Client: The target is a urease superfamily metal-dependent hydrolase from Xanthomonadaceae: MDRASGLAALNTVLTTRLASRTAIAVAVGVHPSQVSRIAAGHFKKLEGHALRVCKFAQNLLLQHGSEGNAQVEALGRKMLELVSSRPEVATALNVMLDAMLNQAPGGRLAGPRPG

The starting antibody Fv, with heavy (HC) and light (LC) chains each numbered sequentially, is: VH: EVQLVQSGAEVKKPGASVKVSCKASGYTLPGRQMYWVRQAPGQGLEWIGEIFKRFDLINFNEKFKSRATLTVDTSTSTAYLELSSLRSEDTAVYYCARQHMEYYWGQGTLVTVSS VL: DIQMTQSPSSLSASVGDRVTITCKASQNVDKYLAWFQQKPGKAPKGLIYSASTLQSGVPSRFSGSGSGTDFTLTISSLQPEDFATYYCQQYFDDEWTFGQGTKVEIK

The two are predicted to dock like this:
Amino acid sequence: MDRASGLAALNTVLTTRLASRTAIAVAVGVHPSQVSRIAAGHFKKLEGHALRVCKFAQNLLLQHGSEGNAQVEALGRKMLELVSSRPEVATALNVMLDAMLNQAPGGRLAGPRPG
Amino acid sequence: EVQLVQSGAEVKKPGASVKVSCKASGYTLPGRQMYWVRQAPGQGLEWIGEIFKRFDLINFNEKFKSRATLTVDTSTSTAYLELSSLRSEDTAVYYCARQHMEYYWGQGTLVTVSS
Amino acid sequence: DIQMTQSPSSLSASVGDRVTITCKASQNVDKYLAWFQQKPGKAPKGLIYSASTLQSGVPSRFSGSGSGTDFTLTISSLQPEDFATYYCQQYFDDEWTFGQGTKVEIK
């Protein structure tokens, strides 16, 4: 993540109110004034507090980007319903999801291909 | 679809407390902020505070900080505003609101404080 | 705190008119500004966030512009259903403040 993309992520989170400055500050462990300074671009290199804040913002956006996908949202609803009604399956579901996520770290996915 | 459904109107005496509920329905991902706003009869909008349960964040308009309590019951998807030491000037419609790109507001709860 | 001042406090206009409402912040709020519409007896409805981004389902005749301290809401061709009070709101800092409102009346 470079400085420009980090700033873009942070400003998107703040302008859409996905999280407040105080929420980010609490989550990252910095003073809210540091979030404001970083959002204004008042830092030289993307490191230290600036990196932690911008990385948190990027992760929030990635998380909420999947929320806008109707298939992902429908699956999320099914998972919540299942775990709420049958909490005994939550552990197995988590293990399965973790395994699947670890098995394809940045993998190259081809589009649908015959044969 | 997100819906915010608030508890019914309340009539209170000066010095009493009121607790307004706001139930979220429809699918939403956990970790959304909830905002509280009020509007006295014939007046504009006044922000009371916010709660972001995921981060244990509660932030208040300084005017209300000593008298207001915000909570969230995640098991029922219900947010609560409690306002104590009520005065006649607290007569207002109280709204819960959820703000992330899309703005969702509850229908409002009229609280009347009269002697 | 950051004070938000709207102009005008009220206006009367005809269907089809272009309506402009301004909002001035007492200090720089960058682009962290939202506009709301409220009809009598109803909860506020969001129109615009980030100064100029139109919320989904809001008619394209609504637009917002500005940054810093001076902001404008424009209704390009006023419709009968646009009779309402309009509020601006800053969310630059953690204490929201609203403008006092602008009442739009149809002639």
């Amino acid at each position: 993540m470079d400085r420009a993309s980090g700033l873009a992520a942070l400003n998107t989170v703040l302008t859409t109110r996905l999280a407040s400055r105080t929420a980010i500050a609490v989550a990252v462990g910095v003073h809210p004034s540091q979030v404001s300074r970083i959002a204004a671009g008042h830092f030289k290199k993307l490191e230290g507090h600036a990196l932690r804040v911008c990385k948190f913002a990027q992760n929030l956006l990635l998380q909420h980007g999947s929320e806008g996908n109707a298939q992902v949202e429908a699956l999320g609803r099914k998972m919540l319903e299942l775990v709420s009604s049958r909490p005994e399956v939550a552990t197995a579901l988590n293990v399965m999801l973790d395994a699947m996520l670890n098995q394809a770290p940045g993998g190259r996915l081809a589009g649908p291909r015959p044969g | 679809e997100v819906q915010l459904v608030q508890s019914g109107a309340e009539v209170k005496k000066p010095g009493a407390s009121v607790k307004v509920s706001c139930k979220a329905s429809g699918y939403t991902l956990p970790g959304r902020q909830m905002y509280w706003v009020r509007q006295a009869p014939g007046q504009g909008l006044e922000w009371i505070g916010e709660i972001f349960k995921r981060f244990d964040l509660i932030n208040f308009n300084e005017k209300f900080k000593s008298r207001a309590t915000l909570t969230v019951d995640t098991s029922t998807s219900t947010a609560y505003l409690e306002l104590s030491s009520l005065r006649s000037e607290d007569t207002a419609v109280y709204y819960c609101a959820r703000q992330h790109m899309e703005y969702y507001w509850g229908q409002g709860t009229l609280v009347t404080v009269s002697s | 705190d950051i004070q938000m001042t709207q102009s005008p406090s009220s206006l009367s206009a005809s269907v089809g008119d272009r309506v402009t409402i301004t909002c001035k912040a007492s200090q720089n709020v960058d682009k962290y500004l939202a506009w709301f519409q409220q009809k009598p007896g109803k909860a506020p409805k969001g129109l615009i966030y980030s100064a100029s981004t139109l919320q989904s389902g809001v008619p394209s005749r609504f637009s917002g512009s500005g940054s810093g301290t001076d902001f404008t809401l424009t209704i390009s061709s006023l419709q009968p259903e646009d009779f309402a009070t309009y509020y601006c709101q800053q969310y630059f800092d953690d204490e929201w403040t609203f403008g006092q409102g602008t009442k739009v009346e149809i002639k």

Consultant: All structures and binding outcomes here are computed, not measured.

Client: What do HC F55Y and H100G do?

Consultant: HC F55 rests on target A27 and F56, and HC H100 on target L18 and H64. This variant is predicted to bind more tightly and becomes the working design. Tyrosine keeps the same partners, glycine only grazes the target, and HC R98 gains a salt bridge to target E67. Removing histidine may relieve crowding, though neither mutation is tested alone.

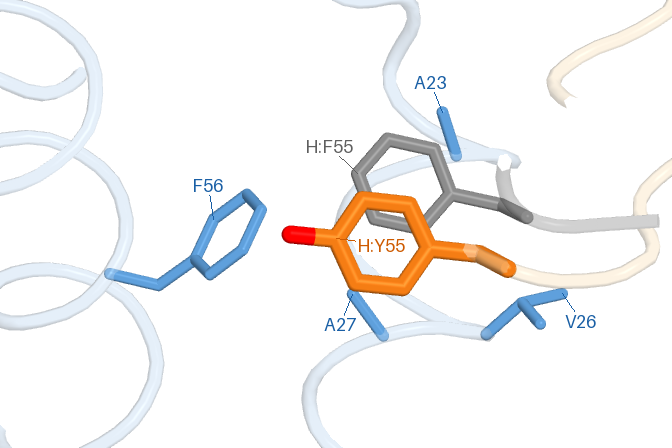
HC F55Y near target A27 and F56, with the old side chain gray, the new orange and target residues blue. Only one of the repeated predictions is pictured each time, with dashes for its possible hydrogen bonds; only those that persist from model to model count as bonds in the text.

Client: How about HC L57Q, Q99E and G100S?

Consultant: HC L57 lies against target T22 and A23, HC Q99 hydrogen-bonds to target R17, and HC G100 skims target T16 through L18. The variant is predicted to bind far more weakly and is dropped. No reliable structure emerges, so contacts cannot explain why.

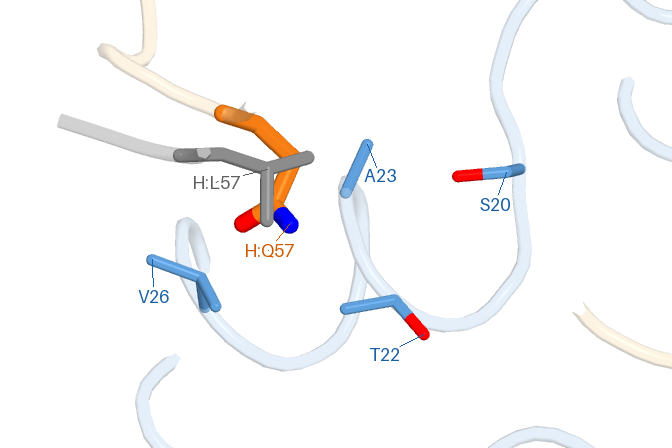
HC L57Q beside target T22, A23 and V26.

Client: And HC Q33A, Y55F and L57I?

Consultant: HC Q33 hydrogen-bonds to target S20, while HC Y55 and L57 cover target T22, A23, A27 and F56. Predicted binding is weaker, so the working design stays. Alanine loses the hydrogen bonds, a plausible cost. Phenylalanine keeps its partners, and isoleucine shifts to target A23 and V26.

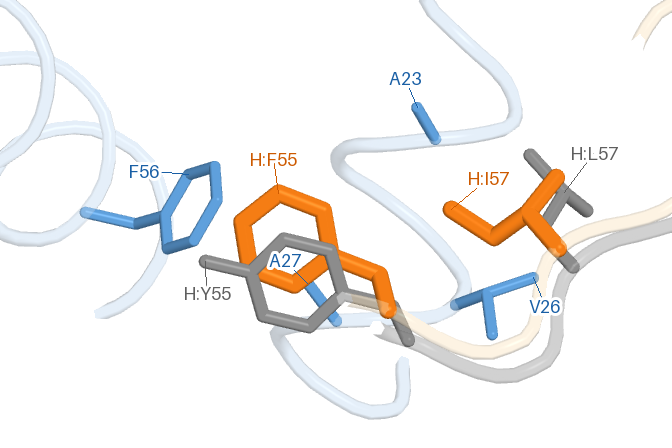
HC Y55F and L57I near target A23, V26, A27 and F56, with the old binder overlaid on the new pose.

Client: What about HC G31R with LC W96L?

Consultant: HC G31 brushes target H64, and LC W96 has no consistent partner. The pair is predicted to bind more tightly and is kept. The contacts leave this unexplained: arginine only grazes target Q63, leucine holds nothing steadily, and HC R98 loses its salt bridge.

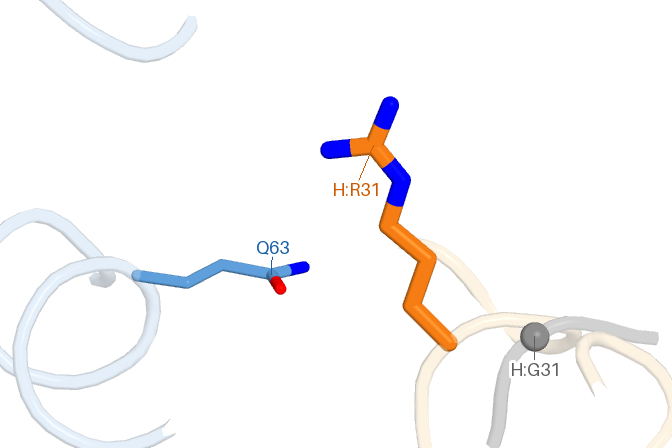
HC G31R beside target Q63.

Client: Suppose we add HC R32Y and M101G with LC F92Y?

Consultant: HC R32 hardly reaches target L18, H64 and E67. HC M101 and LC F92 lie against target T16 and R21 respectively, each with a backbone hydrogen bond. Tighter binding is predicted, and all three carry forward. HC Y32 packs against the residues arginine hardly reached and hydrogen-bonds to target H64. Glycine preserves the backbone bond, LC Y92 adds a bond to target R21, and HC Y27 and T28 engage target E67. A ring at HC 32 probably fills this partly nonpolar patch better, though the credit cannot be separated.

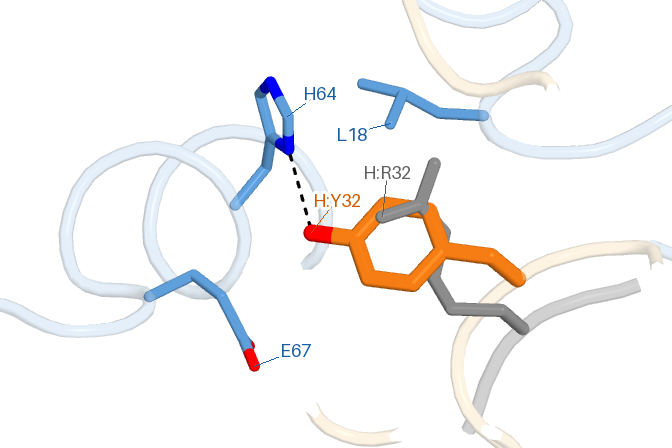
HC R32Y with target L18, H64 and E67.

Client: What follows from HC R31K and R54M?

Consultant: HC R31 now touches target Q63 and forms a salt bridge with target E67, while HC R54 hydrogen-bonds to target Q63. The variant is predicted to bind more weakly, so both arginines stay. Lysine bonds to target H64 through its backbone, and methionine merely brushes target Q63. HC Y27 and T28 also release target E67, suggesting that this polar network matters.

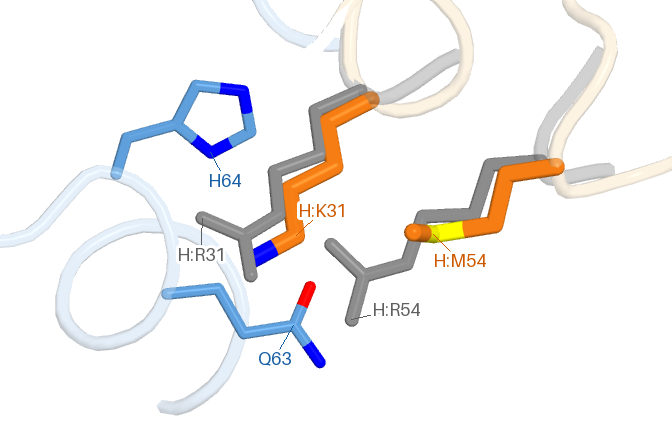
HC R31K and R54M near target Q63 and H64, with the old binder overlaid on the new pose.

Client: And HC Q99N with G100P?

Consultant: HC Q99 leans on target R17, and HC G100 makes only glancing contacts. Predicted binding is much weaker, and neither is kept. Asparagine still meets target R17 and proline presses on target T16 through L18, but some contacts with target E67 disappear. Proline may constrain the loop unfavorably despite its extra packing.

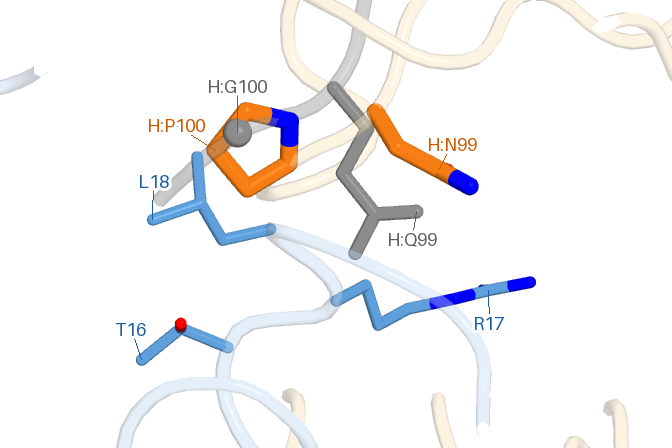
HC Q99N and G100P beside target T16, R17 and L18.

Client: How do HC Y32L and Y55F fare with LC S50R?

Consultant: HC Y32 holds target L18, H64 and E67, HC Y55 meets target A27 and F56, and LC S50 touches target T15. This combination is predicted to bind more weakly and is set aside. Phenylalanine finds additional nonpolar partners and arginine stays on target T15, but leucine scarcely reaches the target. Losing HC Y32's ring and hydroxyl may outweigh those gains.

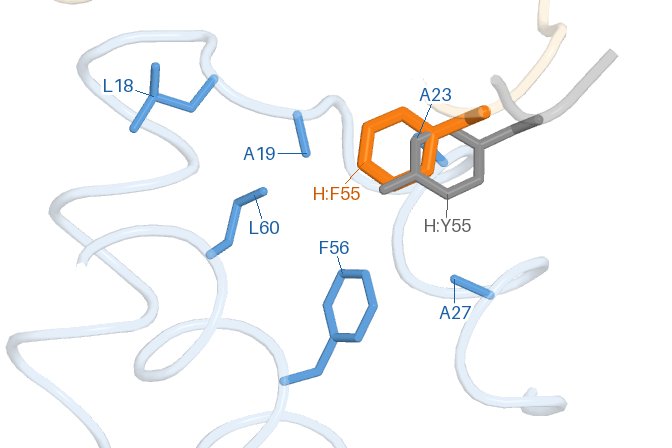
HC Y55F among target A19, A23, A27, F56 and L60.

Client: What about HC T28K, Q33W and Q99D?

Consultant: HC T28 hydrogen-bonds to target E67, HC Q33 bonds to the backbone of target R17, and HC Q99 rests against that arginine. The prediction is far weaker binding, leaving the working design unchanged. There is no dependable pose, so crowding by tryptophan is only a guess.

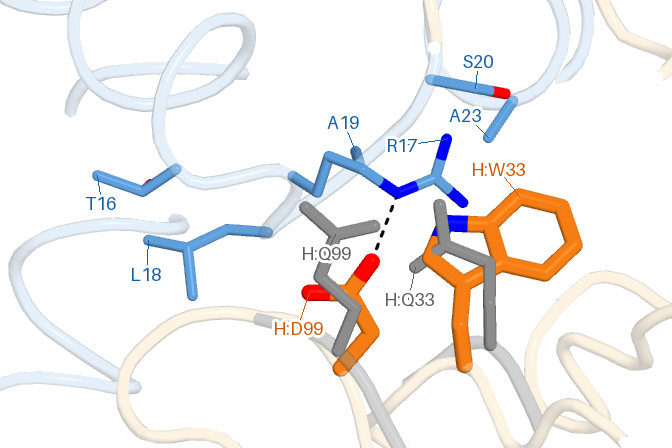
HC Q33W and Q99D near target T16 through S20.

Client: And HC Y32K and F52Y with LC S50D?

Consultant: HC Y32 occupies the patch around target H64, HC F52 covers target A19 and A23, and LC S50 meets target T15. This variant is predicted to bind far more weakly and is discarded. Its placement is too uncertain to interpret, although losing HC Y32 may again contribute.

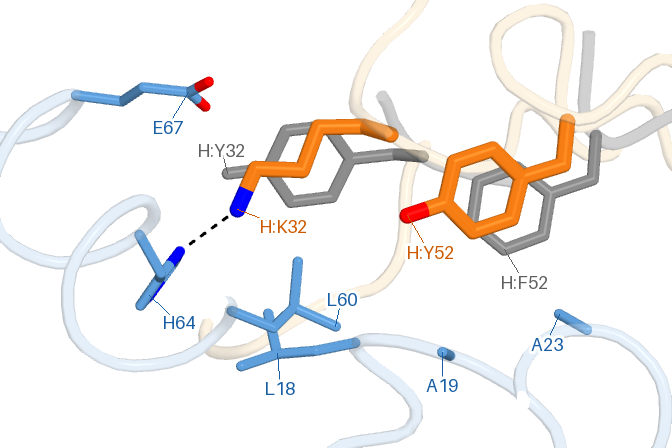
HC Y32K and F52Y near target L18, A19, A23, H64 and E67.

Client: What happens with HC R54D plus LC S50R and L96W?

Consultant: HC R54 bonds to target Q63, LC S50 touches target T15, and LC L96 now rests on target R17. Predicted binding falls sharply, so none is adopted. The pose shifts: aspartate has no stable partner, arginine meets target T15 and T16, and tryptophan grazes target R17. The lost hydrogen bond and added light-chain bulk may unsettle the fit.

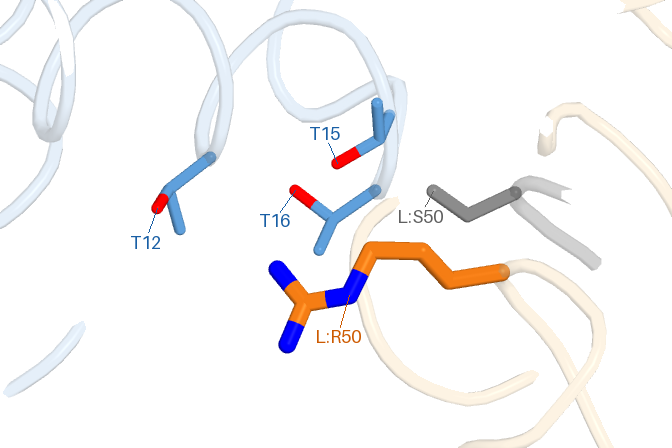
LC S50R beside target T12, T15 and T16.

Client: How about HC F52L with LC Y91R and D94N?

Consultant: HC F52 covers target A19 and A23, LC Y91 packs and hydrogen-bonds at target T15 and R17, and LC D94 bonds to target T22. The variant is predicted to bind much more weakly and is dropped. It docks differently, with leucine on target L62, arginine at target Q63 and asparagine at target Q58. Placing positive charge beside target R17 could disfavor the original pose.

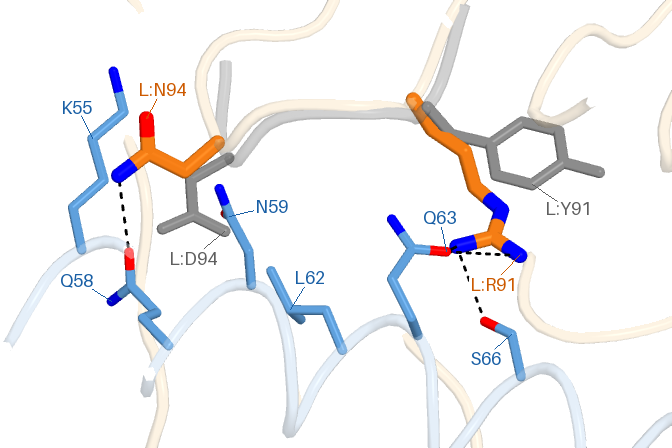
LC Y91R and D94N near target Q58, L62 and Q63, with the old binder overlaid on the new pose.

Client: And HC Q33H with LC Y92I?

Consultant: HC Q33 bonds to target R17's backbone, and LC Y92 packs and hydrogen-bonds at target R21. Predicted binding is about the same, so the working design stands. Histidine meets target R17 and S20, while isoleucine largely lets go of target R21. LC D93 gains a salt bridge to that residue, perhaps compensating.

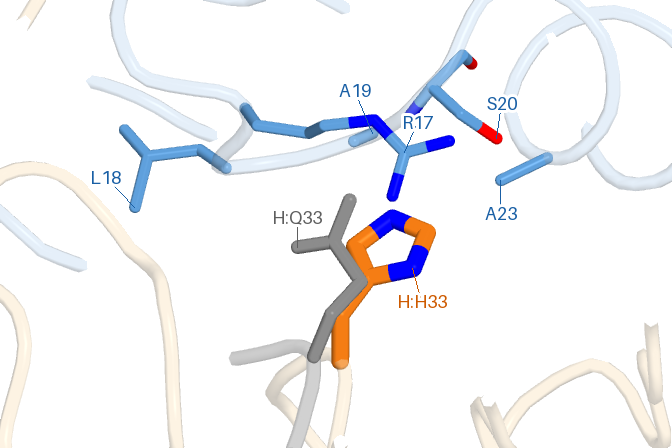
HC Q33H near target R17 through S20.

Client: What do LC K31H, Y49R and Y92N do?

Consultant: LC K31 has no regular partner, framework residue LC Y49 rests on target T16, and LC Y92 holds target R21. With these mutations the antibody is predicted to bind more tightly, making it the working design. Histidine packs against target T15, arginine adds a hydrogen bond to target T16's backbone, and asparagine keeps the bonds to target R21 without a ring. Together they probably suit this polar stretch better.

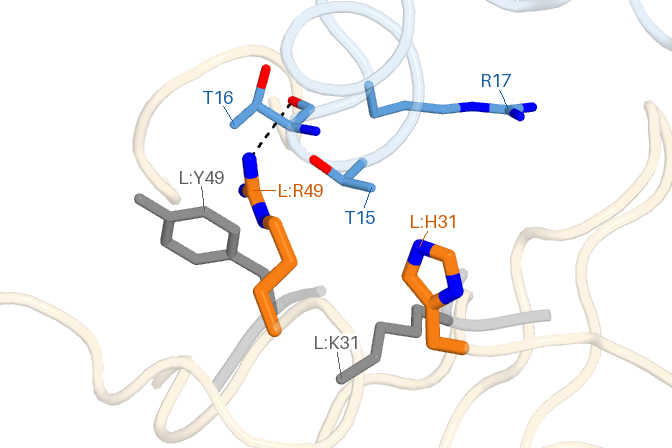
LC Y49R and K31H beside target T15, T16 and R17.

Client: What about HC R31K and Y55K?

Consultant: HC R31 touches target Q63 and pairs with target E67 and E73, while HC Y55 covers target A27 and F56. Weaker binding is predicted, so neither carries forward. Of those partners, HC K31 keeps only target E67, and HC K55 only target F56. Lysine seemingly replaces neither arginine's broad charged group nor tyrosine's flat face.

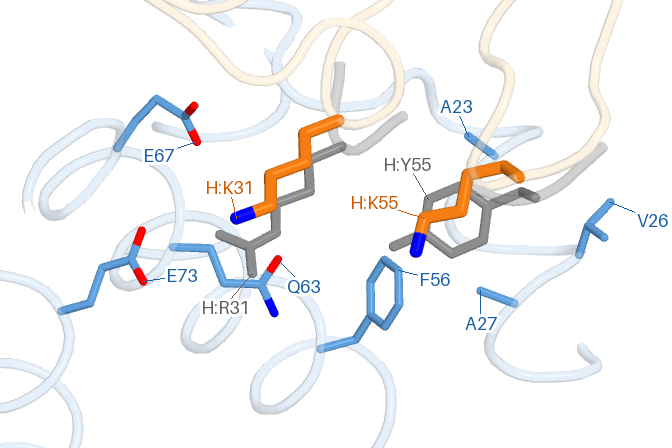
HC Y55K and R31K near target A27, F56, Q63, E67 and E73.

Client: And HC R31N with LC L96S?

Consultant: HC R31 has those same salt bridges, and LC L96 only skims target R17. This pair is predicted to bind far more weakly and is rejected. Short, neutral asparagine loses the bridges, serine finds no lasting contact, and HC Y35 loses its hydrogen bond to target R17. Either mutation could contribute.

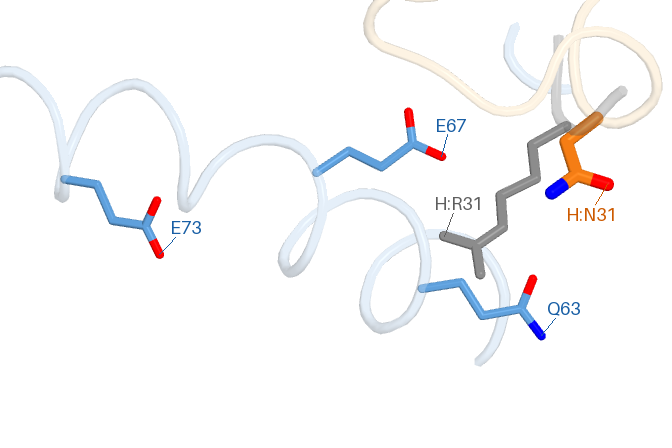
HC R31N near target Q63, E67 and E73.

Client: Which design is best overall?

Consultant: The working design, carrying HC G31R, R32Y, F55Y, H100G and M101G with LC K31H, Y49R, F92N and W96L. It is predicted to bind far more tightly than the start, with a confidently modelled interface: VH: EVQLVQSGAEVKKPGASVKVSCKASGYTLPRYQMYWVRQAPGQGLEWIGEIFKRYDLINFNEKFKSRATLTVDTSTSTAYLELSSLRSEDTAVYYCARQGGEYYWGQGTLVTVSS VL: DIQMTQSPSSLSASVGDRVTITCKASQNVDHYLAWFQQKPGKAPKGLIRSASTLQSGVPSRFSGSGSGTDFTLTISSLQPEDFATYYCQQYNDDELTFGQGTKVEIK

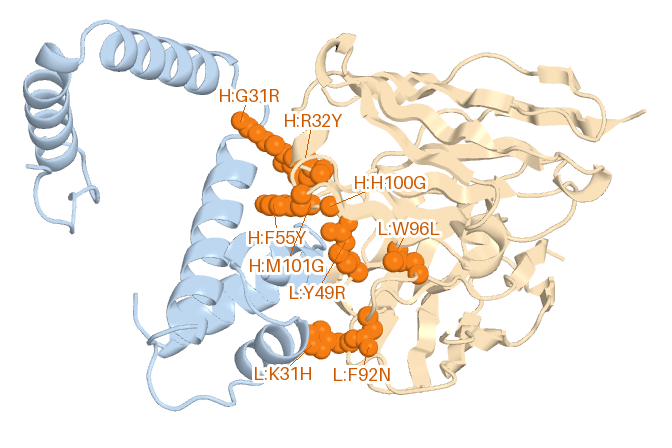
The final complex, with the target pale blue, the binder pale orange and side chains differing from the start as orange spheres.

Client: So what does this target want from a binder?

Consultant: Around target Q63, H64, E67 and E73, the predictions favor arginines at HC 31 and 54, tyrosine at HC 32 and hydrogen bonds from HC T28. The nonpolar patch of target A19, A23, V26, A27 and F56 suits aromatic HC 52 and 55 with leucine at HC 57.

Target R17 takes a salt bridge from HC E50 and hydrogen bonds from HC Q33, HC Y35 and LC Y91. Near target T15 and T16, the predictions favor glycines at HC 100 and 101, with LC H31 and R49. Polar LC N92 and D94 serve target R21 and T22.

They disfavor variants that replace HC R31, Y32, R54 or Y55, put an acid at HC 99 or proline at HC 100, or bring arginine to LC 91. Because every variant combines mutations, these single-position preferences remain inferences.